# An antibody Fv against a Streptomyces cupin

Our target was a cupin from Streptomyces, with this sequence: MDAKPVNLTEALASFDDVYSPRIVARMNDYDVRIAHTAGEHVWHVHEDTDEFFLVLDGRFDVALRAADGTESTVELHKGDTFVVPKGVEHKPSSPGGSILMFEPSGTKSTGDRHDGDIPDHVDSTTGHALS

The site combined a short helix, several strands and their neighboring loops. Facing it was an antibody Fv, which began as: VH: EVQLVQSGAEVKKPGESLKISCKGSGYSSSGFWLGWVRQMPGKGLEWMGIIVIAVSLKRYSPSFQGQVTISADKSITTAYLQWSSLKASDTAMYYCARPVGGFLFLYAHWGQGTLVTVSS VL: DIVMTQTPLSSPVTLGQPASISCRSSQSLLDGLGITDLYWLQQRPGQPPRLLIYEASNRFSGVPDRFSGSGAGTDFTLKISRVEAEDVGVYYCMQGLEEPPTFGGGTKVEIK

Predicted starting complex, target first:
């Protein structure tokens, strides 16, 4: 058994990029990812996959669009978990913090489709190796 | 390695404006977090606020809201603390500090400090 | 705001002897992840603060093992097992549970 534990504090300290997920573990066909959060992400959707969030520090807000176009926002605080169901358009935002995500390997951070231009501070990626 | 280098000591009179700086190096990313901490002569530490340079998002301690302006220049990885009209009570040492990776208050890296003296 | 109270204000210590610093918070510092958001900083004379302990008991990288933190809830202790000359300075506890983060008043460690 060659796997070593990953300390999330140390892992988060190893990079500064905002909205640029790092893969800290893989389980079956899923990634466990971490990211720093600040400012607005982009409206996006994952058509075939759910997305799990756990707030590690600070605050993380997830704006959601219902099928009829109605928008609502879920405010997540440190220790909160939340699942965005597949097919639900959402836009993360944060006054500052960090999150853990659990989603299928190869899932793109900006979704299968997204609204408008990707902000400069948002990294459109399928996840980066830690370090 | 992360380094924070602050601008030099300032001697000012009440009513004057002032802008002090904190330049970071050793970062490889677009995200740059920086907090400001005041230490009045002979006193303890007071958190003033934080800025996320990549998105120009800033938050102030209620005690300092409206008293100072926190700003940044992303192109040179520099944050600023600014007064429009200094008071004698602004005499203090001012530190910048960098939290570790989105842990907003885990200040692992500190600048050397900028002494601001405001006297008639 | 969470009030942080440190005792003693001054701790004169003979070289090689232990020192113990207490910190009390006005409310529990246990967060939603079950982690205690309590930090200890050292400020040597004429120097900026330096992180010693995070999450109540974890030594930061490069901090000598003579420093240890303990406590839970509202009561916390920093211990120096054998005080060295370089340990002279002011020690602060800090809470990171709520914004604004707040500091204790400081404890001066000095050689007698």
């Amino acid at each position: 058994m060659d796997a070593k534990p990953v300390n999330l504090t140390e892992a988060l300290a190893s990079f500064d990029d905002v909205y640029s997920p790092r893969i800290v573990a893989r389980m079956n066909d899923y990634d466990v990812r971490i990211a720093h959060t600040a400012g607005e992400h982009v409206w996006h959707v994952h058509e075939d996959t759910d997305e799990f969030f756990l707030v590690l520090d600070g605050r993380f807000d997830v704006a959601l669009r219902a099928a009829d176009g109605t928008e609502s926002t879920v405010e997540l605080h440190k220790g909160d978990t939340f699942v965005v169901p597949k097919g639900v358009e959402h836009k993360p935002s944060s006054p500052g913090g960090s999150i853990l995500m659990f989603e299928p390997s190869g899932t793109k951070s900006t979704g299968d489709r997204h609204d408008g231009d990707i902000p400069d501070h948002v990294d459109s990626t399928t996840g980066h190796a830690l370090s | 390695e992360v380094q924070l280098v602050q601008s030099g000591a300032e001697v000012k009179k009440p009513g004057e404006s002032l802008k002090i700086s904190c330049k970071g190096s050793g970062y490889s990313s677009s995200g740059f977090w920086l907090g400001w901490v005041r230490q009045m002569p002979g006193k303890g530490l007071e958190w003033m606020g934080i800025i996320v340079i990549a998105v120009s998002l800033k938050r102030y301690s209620p005690s300092f809201q409206g008293q100072v302006t926190i700003s940044a220049d992303k192109s040179i990885t520099t944050a600023y603390l600014q007064w429009s009209s200094l008071k004698a009570s602004d005499t203090a040492m001012y530190y910048c500090a960098r939290p570790v990776g989105g842990f907003l208050f885990l200040y692992a890296h500190w600048g050397q400090g900028t002494l601001v003296t405001v006297s008639s | 705001d969470i009030v942080m109270t440190q005792t003693p204000l001054s701790s004169p210590v003979t070289l090689g002897q232990p020192a113990s610093i207490s910190c009390r918070s006005s409310q529990s510092l246990l967060d939603g992840l079950g982690i205690t958001d309590l930090y200890w900083l050292q400020q040597r004379p004429g120097q900026p603060p330096r992180l010693l302990i995070y999450e109540a008991s974890n030594r930061f990288s490069g901090v000598p093992d003579r420093f240890s933190g303990s406590g839970a809830g509202t009561d916390f202790t920093l211990k120096i097992s054998r005080v060295e000359a370089e340990d002279v300075g002011v020690y602060y506890c800090m809470q990171g549970l709520e914004e604004p983060p707040t500091f204790g008043g400081g404890t001066k460690v000095e050689i007698k």

Every structure and binding effect described here was a computational prediction, and none was measured. Numbering runs sequentially along each chain. I will mark binder residues as heavy or light, so unmarked residues belong to the target.

At the outset, the heavy chain reached the acidic loop at D16 and D17, the patch around A38 and P95, and the surface from T9 across to D57. The light chain gathered around K78. Each variant was built on the best design so far, the current lead, and compared with it.

## The acidic loop and its surroundings

The first variant combined heavy R59K, R98S and G102D. Taken as a set, these mutations appeared to strongly disfavor predicted binding. Heavy R59 had rested against P95, heavy R98 had formed a salt bridge with D16, and heavy G102 had grazed D57. No reliable pose emerged, so I can only infer that removing a positive charge and adding a negative one suited this acidic surface poorly.

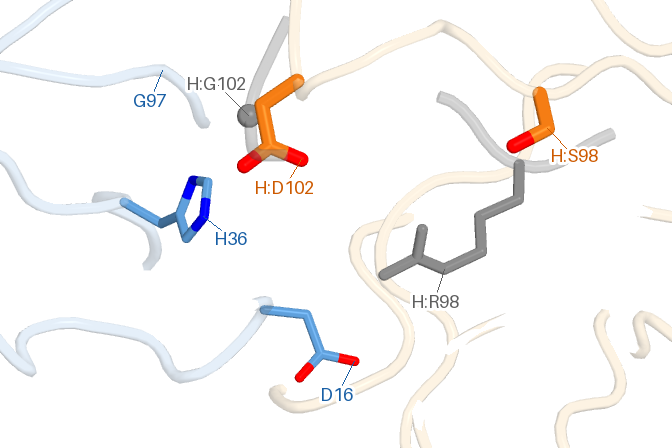
Heavy G102D and R98S near target D16, H36 and G97, with old side chains gray, new ones orange and target residues blue. The close-ups each come from a single predicted structure, whose polar contacts are dashed; the text counts only contacts that most of the models share.

With heavy G31R and R59S, the binder was predicted to hold the target far more loosely. Heavy G31 had skimmed D16, D17 and V18, where arginine may have been too bulky despite its complementary charge. Serine may also have fallen short of P95, but the variant could not be placed well enough to tell.

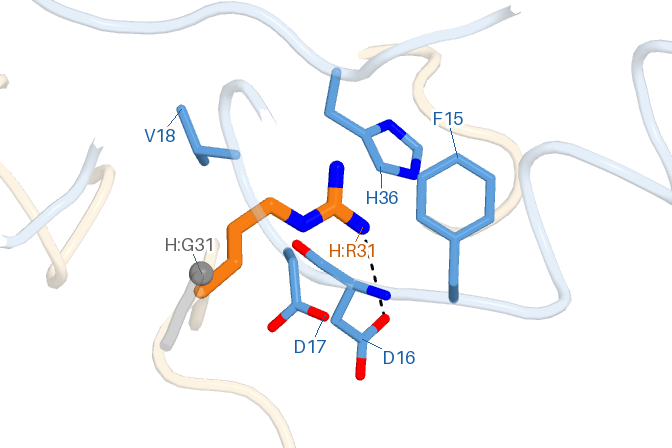
Heavy G31R beside target D16, D17 and V18.

Next came heavy S29V, L57P and F103L; relative to the current lead, predicted binding deteriorated. Heavy S29 had hydrogen-bonded to the backbone of D16 and D17, which a valine side chain cannot do. Heavy L57 had leaned on P95, and heavy F103 on T9, L12 and D57. The new arrangement was uncertain, and no single mutation could be blamed.

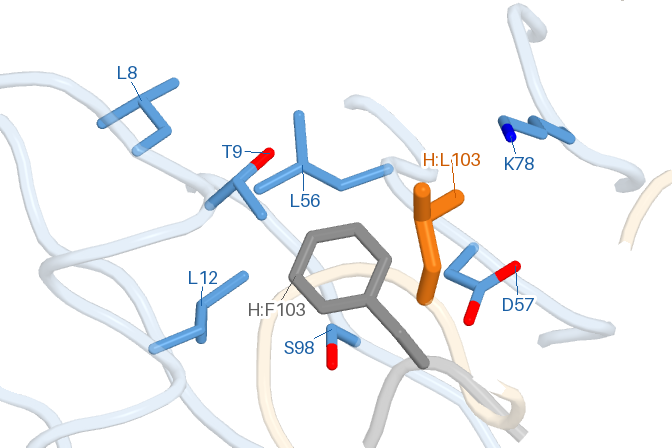
Heavy F103L among target T9, L12 and D57.

The binder bearing heavy G31D and light E55L underperformed the current lead by a wide predicted margin. Light E55 had only brushed T9, while the heavy mutation put a carboxylate where glycine had bordered D16 and D17. Charge repulsion was a plausible cause, though there was no dependable structure to check.

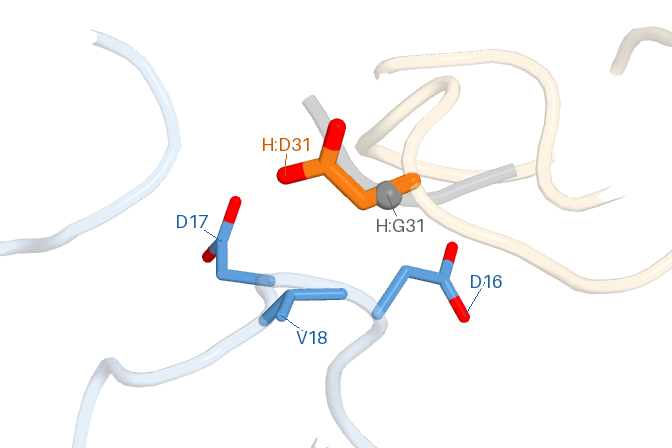
Heavy G31D next to target D16, D17 and V18.

Taken as a pair, heavy S30N and F103L appeared to favor binding in the prediction. Where serine had just reached D17, heavy N30 settled against it and formed a backbone-to-backbone hydrogen bond with V18. Heavy L103 kept T9 and D57, let go of L12, and bonded to D57 through its backbone. Elsewhere, heavy W33 gained a hydrogen bond to the D16 backbone and light E55 one to T9, while heavy G101 lost its bond to H36.

The added bonds probably outweighed the losses. Notice that heavy F103L had also been in a losing variant, so its company mattered. Both mutations were carried forward.

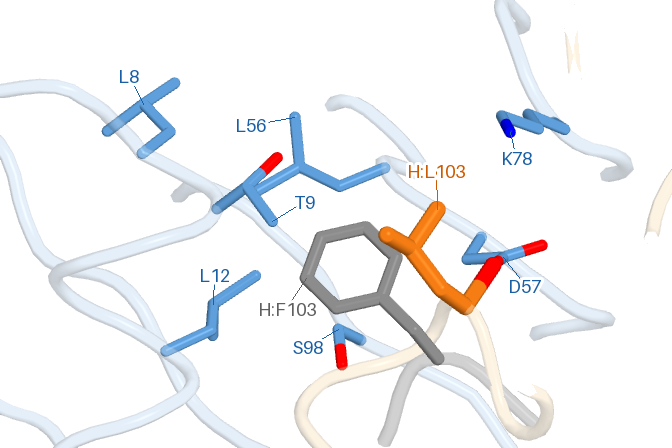
Heavy F103L with target T9, L12, L56 and D57.

## The helix and the strand at D57

With heavy F32G and V100A in place, the binder was expected to bind about as before. Heavy G32 kept phenylalanine's backbone hydrogen bond to D16, suggesting that the ring was dispensable. Heavy A100 only grazed A13, where valine had sat snugly. The current lead stayed as it was.

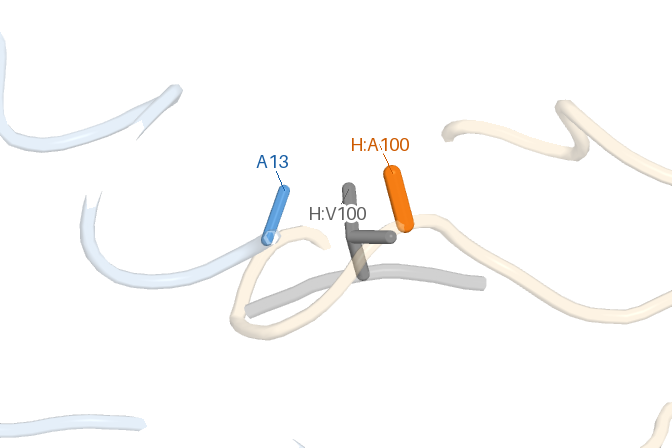
Heavy V100A opposite target A13.

Then came heavy F32R, R98E and L103Y; against the current lead, computed binding deteriorated sharply. Heavy F32 had bonded to D16 through its backbone, and heavy R98 had paired with that residue's charge. Glutamate probably turned this attraction into repulsion, and tyrosine may have fitted less well than leucine between T9 and D57. The complex was too uncertain to confirm either idea.

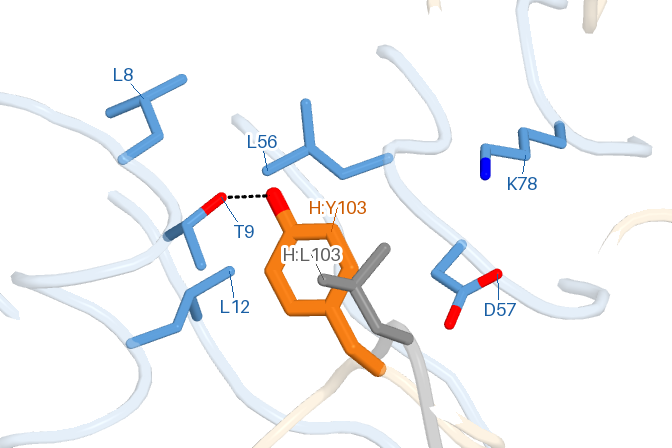
Heavy L103Y amid target T9, L12 and D57.

The binder carrying heavy Y27K, heavy G101H and light D37L was predicted to fall far short of the current lead. Heavy Y27 had lightly touched D16, and heavy G101 had lain near L12 and H36, perhaps with no room for a ring. Leucine could not keep the salt bridge from light D37 to K78. What replaced these contacts remained unresolved.

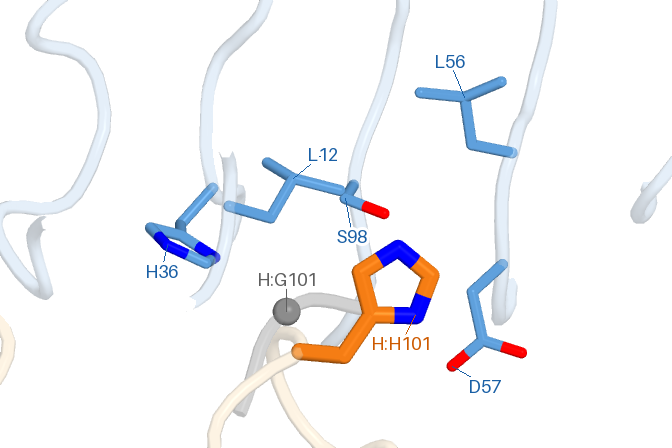
Heavy G101H near target L12, H36 and D57.

Taken together, heavy L103E and light D31W appeared to weigh heavily against predicted binding. The first put an acid where leucine had met T9 and D57, and the second removed a salt bridge to K78. Both looked electrostatically costly, although no trustworthy pose backed that reading.

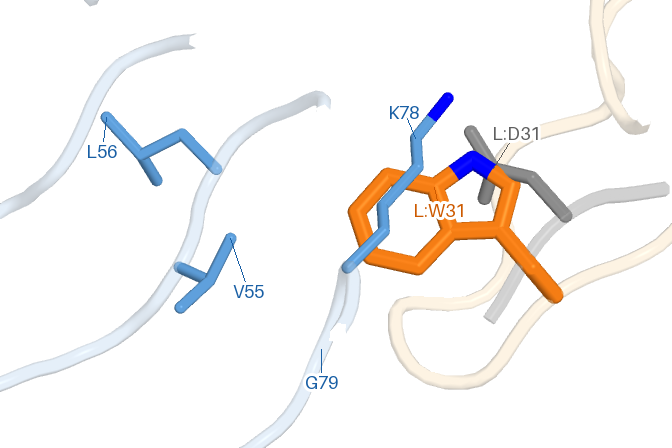
Light D31W beside target L56, K78 and G79.

## The A38 patch and neighboring loops

Once heavy F32G, V52I and V100A were introduced, the binder was predicted to bind far more tightly. Heavy G32 kept the backbone bond to D16, heavy I52 took over valine's place against A38, and heavy A100 lay against A13. Heavy S28 also gained a backbone hydrogen bond to D16.

Recall that heavy F32G and V100A had been neutral as a pair. That pointed to heavy V52I as the difference, at least in their presence. Its extra carbon may have filled the space over A38 better, though the contacts alone did not explain so large a gain. All three mutations joined the current lead.

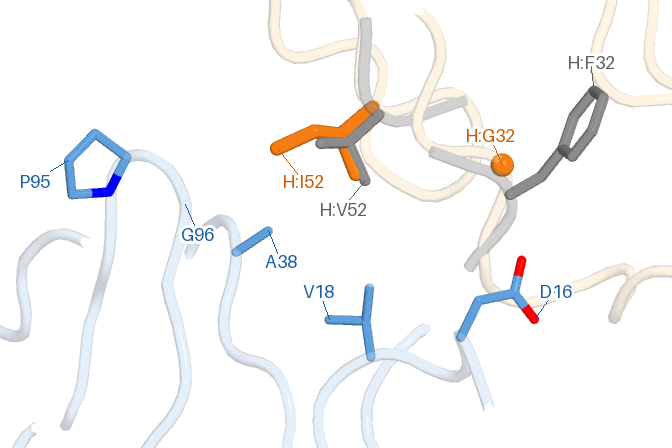
Heavy V52I and F32G with target D16, V18, A38 and P95.

For heavy Y27A, V55D and L104V, modelled binding deteriorated steeply relative to the current lead. Heavy Y27 had been marginal at D16, but heavy V55 had covered A38 and H121, where a charge may have been costly to bury. Heavy L104 had nestled against D57 and G96, bonding to D57 through its backbone, and valine may have lacked the reach. The variant found no convincing position on the target.

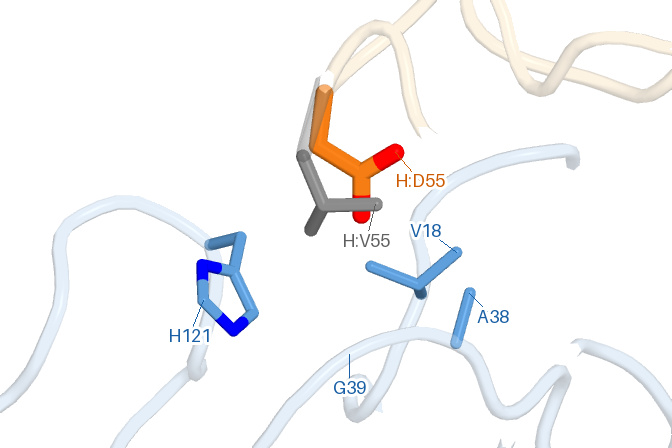
Heavy V55D near target V18, A38 and H121.

## The heavy CDR1 edge

The binder bearing heavy S28D, G32E and A100N greatly underperformed the current lead in the prediction. Heavy S28 had hydrogen-bonded to D16 and D17, and heavy G32 to D16, but neither new acid kept a lasting contact. Heavy N100 merely skimmed A13. Heavy N30 also lost its backbone bond with V18 and its fit against H121, and heavy W33 no longer rested on D16. Repulsion from the acidic loop was a likely contributor.

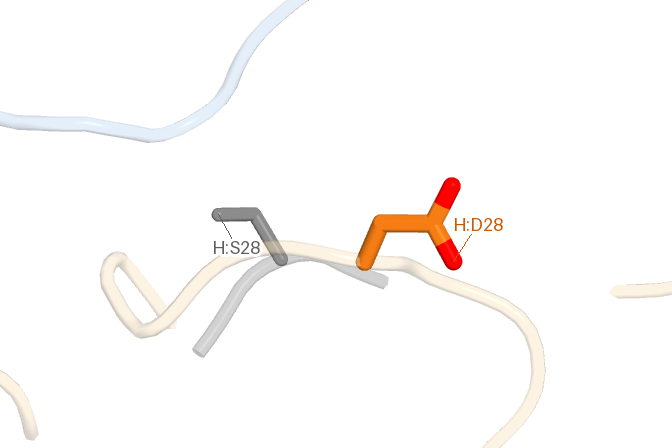
Heavy S28D, with the old binder overlaid on the new pose and no target residue near enough to draw.

Taken as a group, heavy S28K, R59W and L104N appeared to disfavor computed binding. Heavy K28 traded serine's hydrogen bonds for a faint touch on D17, so opposite charge did not seem sufficient. Heavy W59 bonded to the P95 backbone as arginine had, while heavy N104 gave up leucine's hold and scarcely reached D57. Light E55 settled against T9, but heavy N30 again lost those V18 and H121 contacts, and heavy W33 lost its bond to D16.

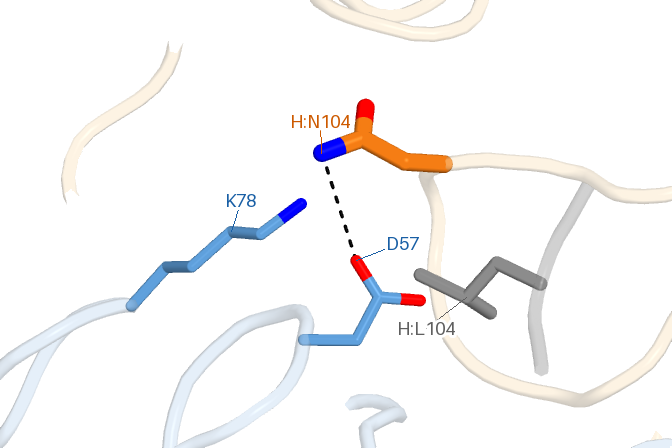
Heavy L104N near target D57 and K78, with the old binder overlaid on the new pose.

With heavy S28K, heavy R98T and light Y54T, the binder was expected to bind much more loosely. Heavy K28 lay against S14 instead of bonding to D16 and D17. Heavy T98 lost the D16 salt bridge, and light T54 lost tyrosine's contact with T9. The backbone bonds of heavy N30 and G32 went too, suggesting that the grip on the acidic loop had slipped as a whole.

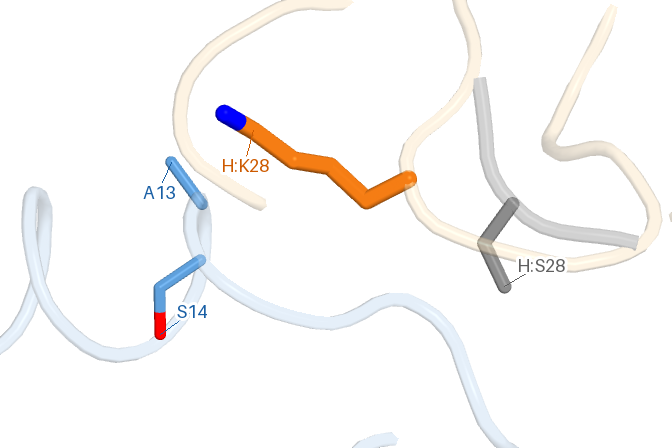
Heavy S28K near target A13 and S14, with the old binder overlaid on the new pose.

## The whole interface

The best design carried heavy S30N, F32G, V52I, V100A and F103L. It was predicted to bind far better than the start, with a confidently modelled interface, and its sequence was: VH: EVQLVQSGAEVKKPGESLKISCKGSGYSSNGGWLGWVRQMPGKGLEWMGIIIIAVSLKRYSPSFQGQVTISADKSITTAYLQWSSLKASDTAMYYCARPAGGLLFLYAHWGQGTLVTVSS VL: DIVMTQTPLSSPVTLGQPASISCRSSQSLLDGLGITDLYWLQQRPGQPPRLLIYEASNRFSGVPDRFSGSGAGTDFTLKISRVEAEDVGVYYCMQGLEEPPTFGGGTKVEIK

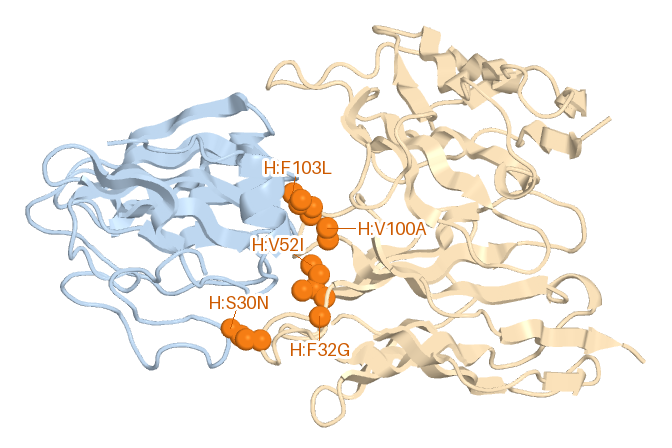
The final complex, with the target pale blue, the binder pale orange and the side chains that differ from the start as orange spheres.

So what did this target want? Mutations always came in groups, so these preferences remain inferences. At the acidic loop, the predictions favored a positive heavy R98 facing D16, small polar side chains at heavy 28 and 30, and backbone hydrogen bonding, for which glycine sufficed at heavy 32. Heavy W33, never mutated, spread its ring from that loop to A38 and G96.

Elsewhere, they favored aliphatic side chains: heavy I52 and V55 over A38, heavy L57 on P95, heavy A100 on A13, and heavy L103 and L104 around D57. Heavy G101 and G102 brought their backbones close enough to bond to the target. Light D31 and D37 supplied acids for K78, light L33 lay beside it, and light Y54 and E55 met T9.

The predictions disfavored variants that added acids near D16, D17 or D57, put bulky residues at heavy G31 or G101, made the nonpolar contacts polar, or removed the salt bridges to D16 and K78.